Substitutions in a minibinder directed at an HscB homolog

The target is the co-chaperone protein HscB homolog from Microbulbifer, with the sequence: MPLNQNYFEIFGLTPEFDIDRAALAERYRELQREFHPDKYAAKSEREQRLAMQYAAKINEAHTTLRDPVARAAYLLRLSGVEVSPEQTTSDAEFLMQQMVLRERLEEVRDAAEPERALDHLGDEVRGLFVAEQKHFAGYLTAGDLEAAKNSLFKLQFLAKLQRQVEDLEEDLLD

The starting binder has 74 residues: MSPRNRLLQRLYEIAQELGDEEAAELVREAMKIGIDDDEKEQNARAIVKIYEEGKASPEEVIEAIREFIKLYYL

Structure prediction before any mutation:
């Protein structure tokens, strides 16, 4: 295997946001079988180290490509776009929307029906996340890398908020 | 003044520049508390960015400042 393969090349996928997830999962399982430690027990120490290095790369690539946010960030880096964790959105409408969504989350525990309020918020966040994935894919296809970068920031926020919704769901069930 | 508290000072100045004395006063009261976490800092920085880049109307910027104060300081 060439050492300079990008993550999409490892799995035989085209570098685009919309991927065949079943193909990713199937190829990942094939590679795991191919580089399983049992296959290398009788090999030299050098061969065992190289196989371990490649197995680690396969796992890193799979982890990155299976997650929409990590996949989006990786695609931008392949396109030469520098992605900084300190960058912020320049979309005023989204900035307002995110603060309103945060406020709704903070108010769930005090709602008349907290579980229903949280279900509604979770559904809205999931819908926004799906919609923003479509925006990102479109911007990337159009070559609008600045818009794609801004869309990545929105995806990161929505994914974080979804995790917080899930955490609160667990707290309310306890 | 800390870099985080400079963000609140900047929001105060923006509210004054846009002519909303009530919003400016709300920010000035928030300055007594300050910015004490990363989320507040990120949102304050985003508001300053949309104002400085000219990508939002004065009304949108003021609304963002007021919502920021409501969310974190009221």
């Amino acid at each position: 295997m060439p050492l300079n393969q990008n993550y999409f090349e490892i799995f035989g996928l085209t570098p685009e946001f919309d991927i065949d997830r079943a193909a990713l999962a199937e190829r990942y399982r094939e590679l795991q079988r191919e580089f399983h430690p049992d296959k290398y027990a009788a090999k030299s120490e050098r061969e065992q180290r190289l196989a371990m290095q490649y197995a680690a790369k396969i796992n890193e690539a799979h982890t990155t490509l299976r997650d929409p946010v990590a996949r989006a960030a990786y695609l931008l880096r392949l396109s030469g776009v520098e992605v900084s964790p300190e960058q912020t959105t320049s979309d005023a409408e989204f900035l307002m929307q995110q603060m309103v969504l945060r406020e709704r989350l903070e108010e769930v525990r005090d709602a008349a029906e907290p579980e229903r309020a949280l279900d509604h918020l979770g559904d809205e966040v999931r819908g926004l996340f799906v919609a923003e994935q479509k925006h990102f894919a479109g911007y990337l296809t159009a070559g609008d890398l600045e818009a794609a970068k801004n869309s990545l920031f929105k995806l990161q926020f929505l994914a974080k908020l979804q995790r917080q919704v899930e955490d609160l769901e667990e707290d309310l069930l306890d | 003044m800390s870099p985080r508290n400079r963000l609140l000072q900047r929001l105060y100045e923006i509210a004054q520049e846009l002519g909303d004395e009530e919003a400016a006063e709300l920010v000035r009261e928030a300055m007594k508390i300050g910015i004490d976490d990363d989320e507040k800092e990120q949102n304050a920085r985003a508001i300053v960015k949309i104002y400085e880049e000219g990508k939002a109307s004065p009304e949108e910027v003021i609304e963002a400042i007021r919502e920021f104060i409501k969310l974190y300081y009221l």

All structures and binding outcomes described here come from computation, and none has been measured.

Upon Glu39Val/Lys49Ile in the binder, the complex is predicted to form far less readily. In helix 3 of the starting binder, Glu39 forms a salt bridge with target Arg102, and Lys49 hydrogen-bonds to the backbone of target Thr88. Neither aliphatic replacement can supply these interactions, but the variant has no reliable bound model and the loss cannot be assigned to either one. The starting binder remains the parent sequence, on which the next design is built.

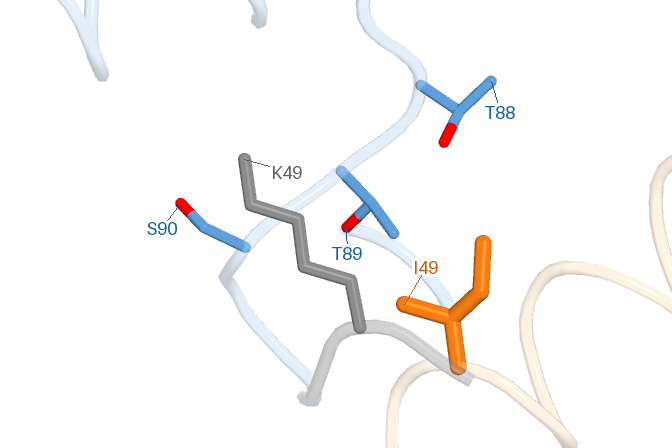
Lys49Ile near target Thr88, Thr89 and Ser90, with the old side chain in gray, the new one in orange and target residues in blue. Only one of the repeated predictions is pictured each time, with dashes for its possible hydrogen bonds; a bond that most other predictions lack is treated as absent in the text.

The Glu60Met variant is predicted to associate about as readily as the parent sequence. Binder Glu60, in helix 4, only grazes target Ala92, and methionine likewise only grazes Ala92 and Met96, suggesting a position too peripheral for added hydrophobicity to matter. A salt bridge appears between binder Glu39 and target Lys160, but the substitution is not kept.

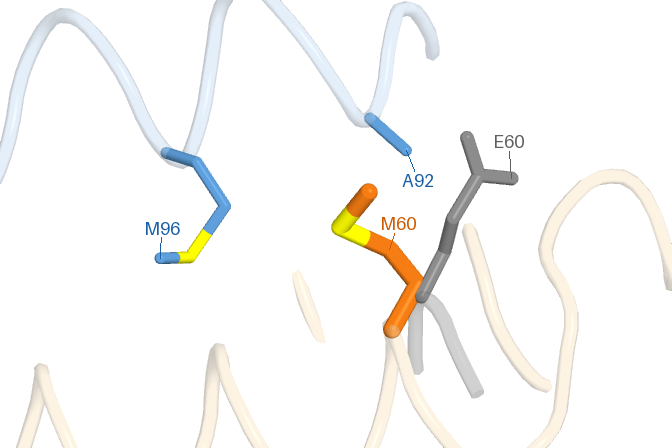
Glu60Met beside target Ala92 and Met96.

With Lys49Asn/Glu63Phe, the modelled interface is worse than that of the parent sequence, and the pair is dropped. The design replaces the lysine that reaches the backbone of target Thr88 and the helix 4 glutamate that rests against target Met96. Asparagine may be too short or phenylalanine too bulky, although without a dependable model of the complex both ideas are conjecture.

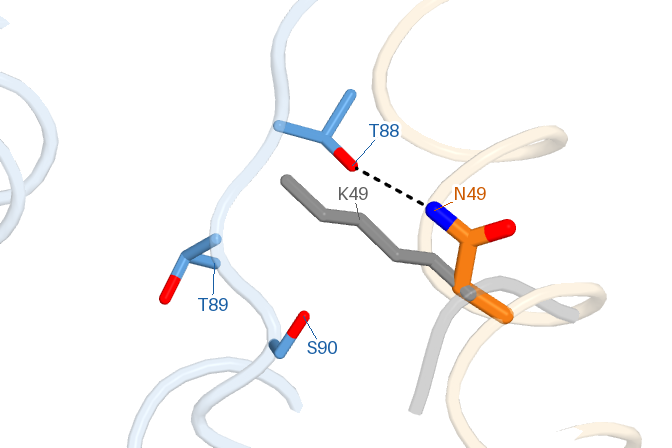
Lys49Asn beside target Thr88, Thr89 and Ser90.

Ala46Trp/Val48Ile in the binder is expected to weaken binding greatly and is not retained. Binder Ala46 lies against target Thr88 and Leu95, whereas Val48, also in helix 3, makes no consistent contact. The variant cannot be placed with confidence, but a plausible reading is that an indole ring does not fit where a methyl group sat.

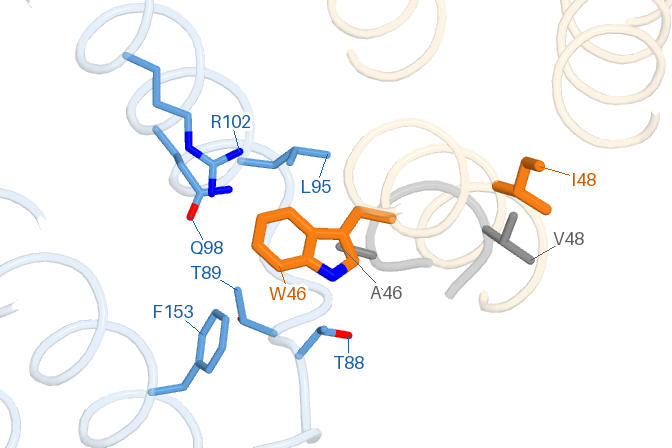
Ala46Trp/Val48Ile with target Thr88, Thr89, Leu95, Gln98, Arg102 and Phe153.

The Asn43His substitution severely compromises predicted affinity, so the parent sequence stands. Binder Asn43, in helix 3, hydrogen-bonds to target Gln98. Histidine presents its polar atoms in a different geometry and may forfeit that bond without compensation, though no trustworthy bound arrangement emerges to confirm this.

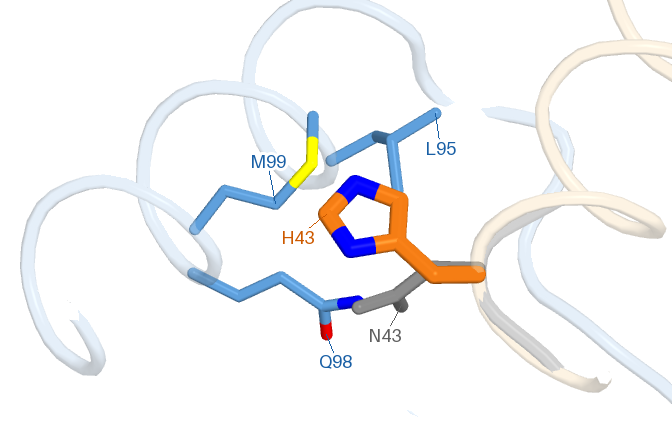
Asn43His, laid onto the earlier design's pose, with target Leu95, Gln98 and Met99.

Ala64Leu greatly improves predicted binding. From helix 4, the binder's alanine scarcely reaches target Leu95, Met96 and Met99, whereas leucine packs against Ala92, Leu95 and Met96. The larger side chain probably fills a gap over this nonpolar face of the target helix and shields it from water. Elsewhere, binder Glu39 gains a salt bridge to target Lys160, Gln42 bonds to the backbone of target Pro85, and Asn43 settles against target Leu95 as Ile47 draws away from it. This design becomes the parent sequence.

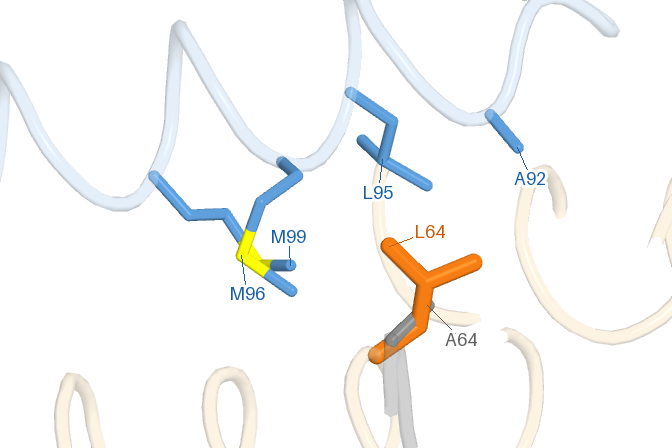
Ala64Leu with target Ala92, Leu95, Met96 and Met99.

Upon Ala46His/Ile47Trp, the complex is expected to form far less readily, and the pair is discarded. In the parent sequence, binder Ala46 sits against target Leu95 and Ile47 just brushes it. Two adjacent rings may crowd helix 3 away from the target, but the variant's placement is uncertain and the two effects cannot be separated.

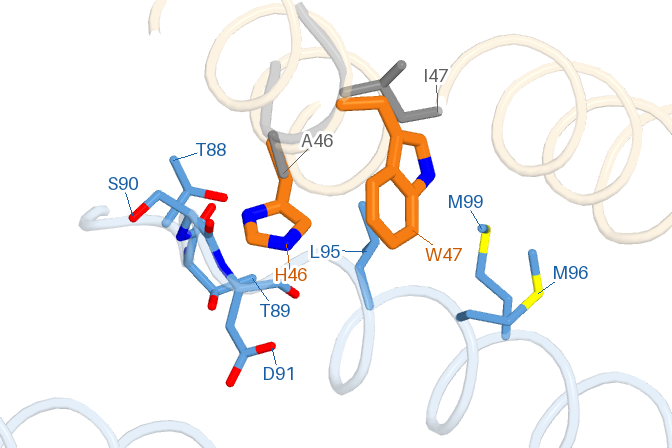
Ala46His/Ile47Trp, laid onto the earlier design's pose, with target Thr88 to Asp91, Leu95, Met96 and Met99.

The Lys55Gly variant is computed to associate about as readily as the parent sequence and is not adopted. Binder Lys55 lies in a loop and makes only glancing contact with target Ser90, which glycine does not maintain. The bond from binder Gln42 to target Pro85 also disappears, suggesting that neither contact contributes much.

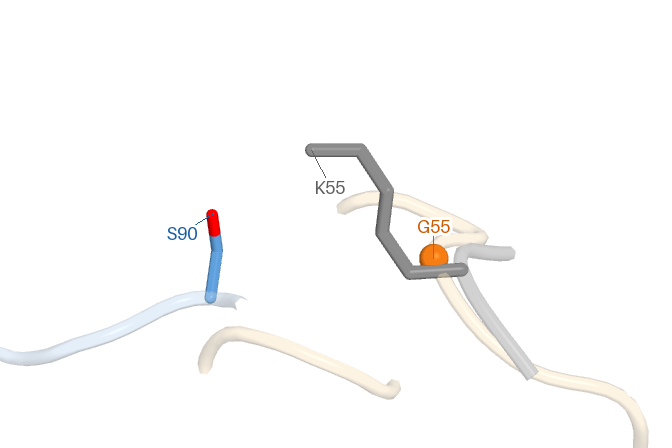
Lys55Gly beside target Ser90.

With Asn43Phe/Lys49Ser, the predicted interface is far better than that of the parent sequence. Binder Asn43 touched target Leu95 and hydrogen-bonded to Gln98, while phenylalanine spreads across target Leu95, Gln98, Met99, Arg102 and Phe157. At binder position 49, a lysine resting on target Ser90 gives way to a serine that hardly reaches target Thr88. Burial of the ring among largely nonpolar groups is an attractive explanation, although neither substitution is tested alone.

Neighbouring contacts also shift. Binder Glu39 exchanges its salt bridge with target Lys160 for packing and gains a hydrogen bond to target Gln164. Binder Gln42 moves from target Pro85 to Phe157, and binder Arg45 leaves target Thr88. Both substitutions join Ala64Leu in the parent sequence.

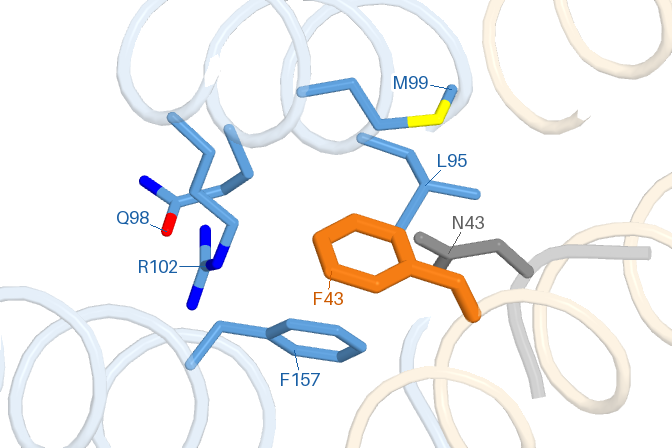
Asn43Phe with target Leu95, Gln98, Met99, Arg102 and Phe157.

Phe43Tyr/Leu71Phe in the binder leaves predicted binding essentially as it is. Tyrosine keeps the contacts of Phe43 except that with target Arg102. In helix 4, Phe71 retains target Arg102 and Glu103 but trades Met99 for Glu106. With further contacts both gained and lost nearby, the design appears to redistribute packing without improving it, and it is not carried forward.

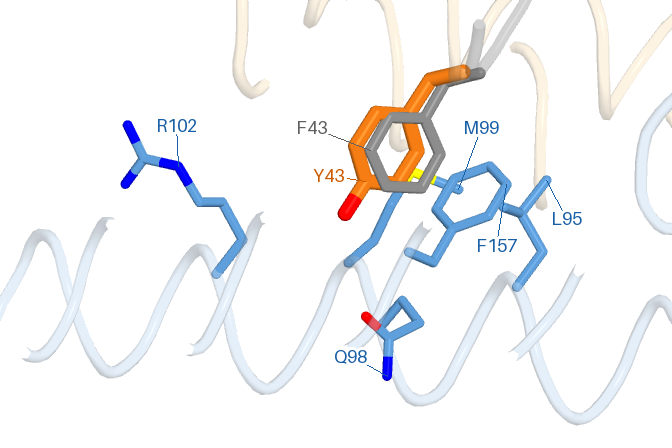
Phe43Tyr with target Leu95, Gln98, Met99, Arg102 and Phe157.

The Glu39Asp/Lys70Arg substitutions leave predicted affinity about the same and are not kept. Binder Asp39 preserves the salt bridge to target Arg102, the packing against Lys160 and the hydrogen bond to Gln164. Binder Arg70, in helix 4, still pairs with target Glu103. Both charges are conserved, which probably explains why the changes in length are tolerated.

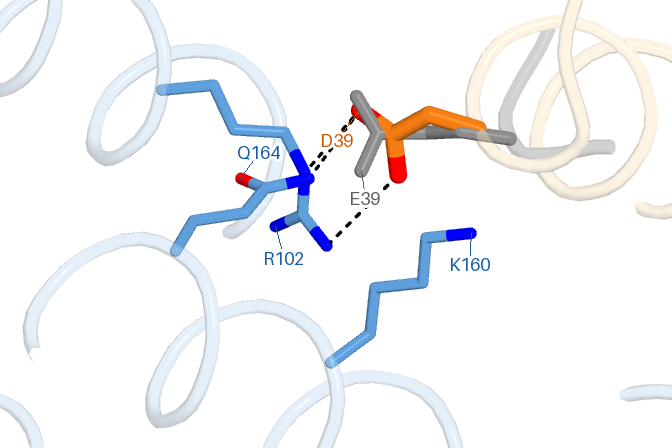
Glu39Asp with target Arg102, Lys160 and Gln164.

Ala46Tyr greatly weakens predicted binding and is rejected. Tyrosine retains the alanine's contacts with target Thr88 and Leu95 and adds Thr89 and Phe157, while binder Arg45 regains target Thr88. These contacts do not explain the loss. One possibility is that the ring strains a close approach that alanine permits.

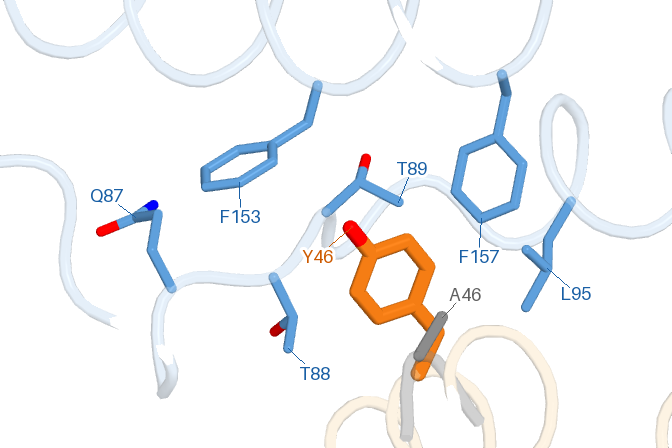
Ala46Tyr with target Gln87, Thr88, Thr89, Leu95, Phe153 and Phe157.

Upon Glu39Gln/Ala46Leu, the complex is computed to form far less readily, and the parent sequence is unchanged. Glutamine removes the charge that pairs with target Arg102, and leucine adds bulk beside target Thr88 and Leu95. No convincing bound model results, and either substitution could be responsible, although the outcome agrees with every other enlargement of binder Ala46.

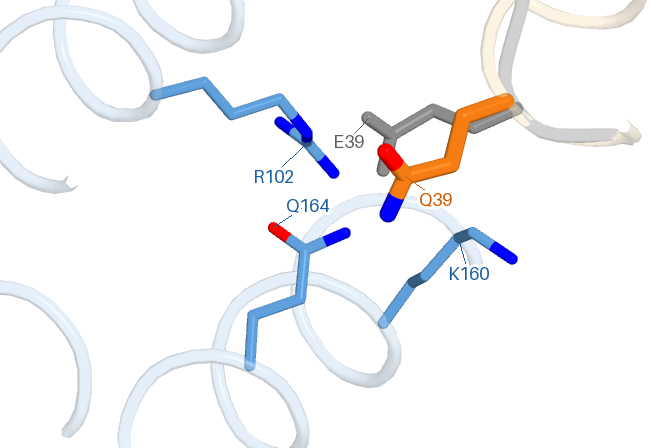
Glu39Gln, laid onto the earlier design's pose, with target Arg102, Lys160 and Gln164.

The Lys55Thr variant is expected to associate about as readily as the parent sequence. Threonine keeps the binder loop against target Ser90 and adds a hydrogen bond to its backbone. Binder Ala46 meanwhile loses target Thr88, and Lys70 loses its salt bridge to target Glu103. These changes may cancel or may each be minor, and the substitution is not retained.

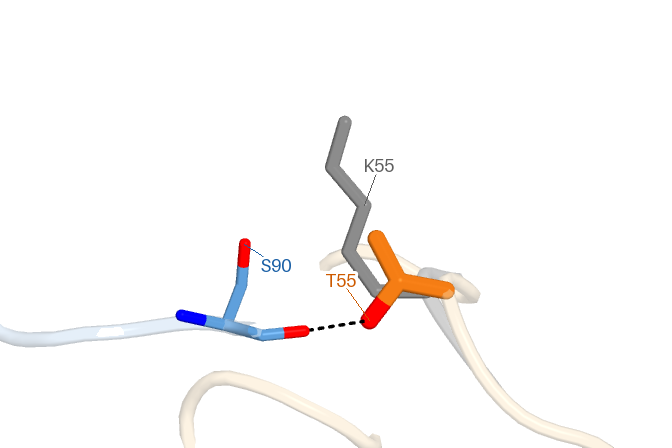
Lys55Thr beside target Ser90.

With Lys70Met, the modelled interface is about equal to that of the parent sequence, which stays in place. Methionine gives up the lysine's packing and salt bridge with target Glu103 and finds no stable partner. That ion pair therefore seems dispensable, as is common where water competes for surface charges.

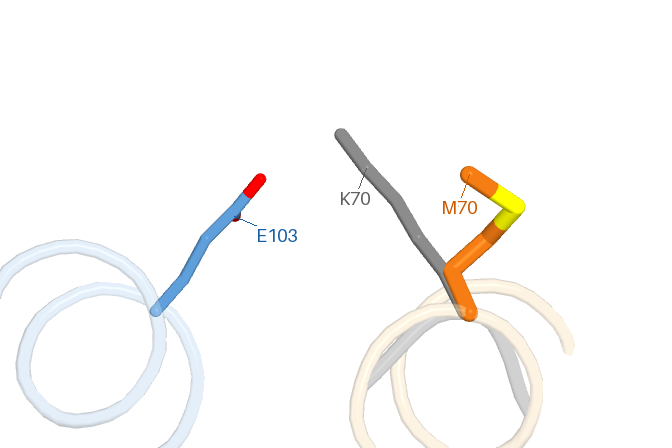
Lys70Met beside target Glu103.

Ser57Thr/Glu67Arg in the binder is predicted to leave binding much as it is, and is not adopted. Loop position 57 makes no lasting contact with either side chain. In helix 4, Glu67 lies on target Met96 and Met99, close to the like charge of Glu103. Arginine turns that apparent repulsion into a salt bridge but loses Met99, which binder Ile47 and Phe68 now touch. Binder Leu64 also loses target Ala92, so the repacking may offset any electrostatic gain.

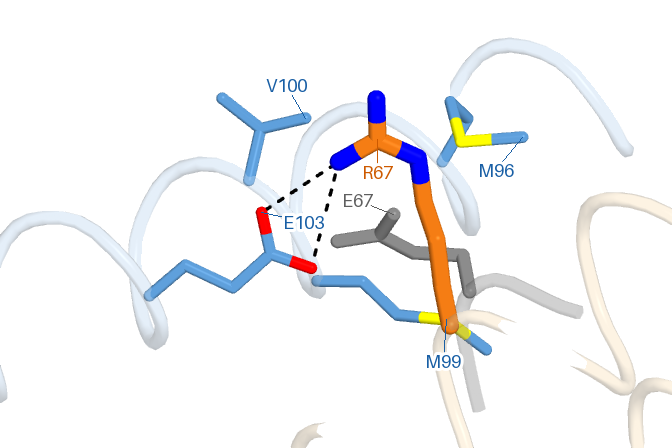
Glu67Arg with target Met96, Met99, Val100 and Glu103.

The Phe43Met/Lys55Thr substitutions preserve predicted affinity without raising it and are not kept. Methionine covers target Leu95, Met99, Arg102 and Phe157, missing only Gln98 among the ring's partners, and Thr55 again bonds to the backbone of target Ser90. Since Lys55Thr alone is about neutral, binder position 43 appears to need nonpolar bulk more than aromaticity.

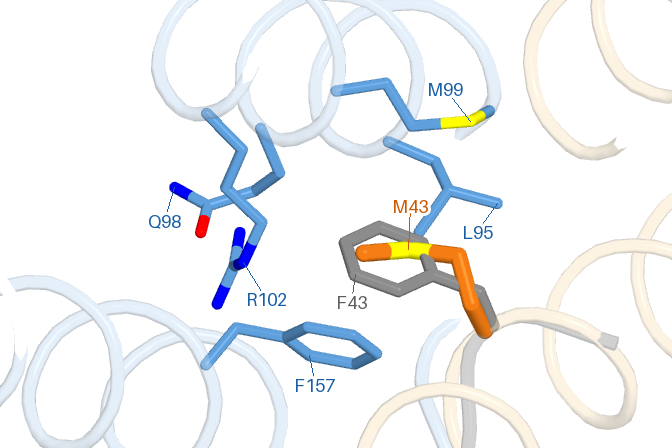
Phe43Met with target Leu95, Gln98, Met99, Arg102 and Phe157.

The best design overall carries Asn43Phe/Lys49Ser/Ala64Leu. Its interface is modelled with confidence, and it is predicted to bind far better than the starting binder.

Its sequence is: MSPRNRLLQRLYEIAQELGDEEAAELVREAMKIGIDDDEKEQFARAIVSIYEEGKASPEEVIELIREFIKLYYL

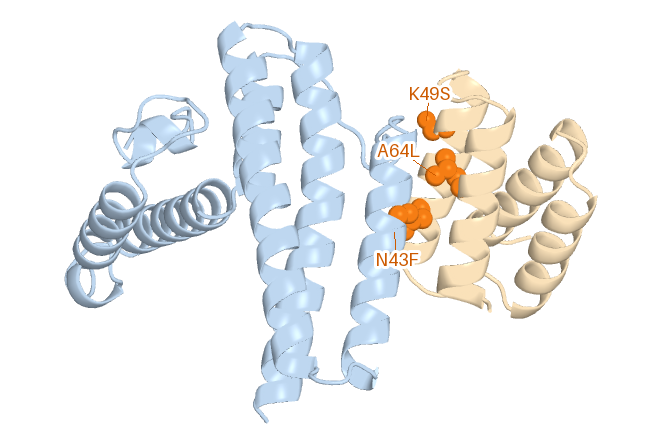
The whole final complex, with the target in pale blue, the binder in pale orange and the side chains that differ from the start as orange spheres.

Taken together, the predictions favor a binder whose helices 3 and 4 cover the nonpolar surface formed by target Ala92, Leu95, Met96, Met99 and Phe157. Leucine is preferred to alanine at binder position 64. Position 43 suits a large, mostly nonpolar side chain, with designs carrying phenylalanine, tyrosine or methionine faring alike, whereas histidine does poorly. Binder Ile50 and Leu71 extend this packing. Position 46 is best left as alanine, since every design that enlarges it is predicted to bind far worse.

Around this core, the predictions support keeping an acidic residue at binder position 39, opposite target Arg102, although its charge is only ever removed alongside another substitution. Serine is accommodated at binder position 49, but its own contribution is unresolved. The substitutions tried at binder positions 55, 57, 60, 67 and 70 make little difference, even when they add or remove a hydrogen bond or salt bridge. The models thus favor filling the hydrophobic space at positions 43 and 64, while avoiding bulk at 46 and, more tentatively, loss of the negative charge at 39.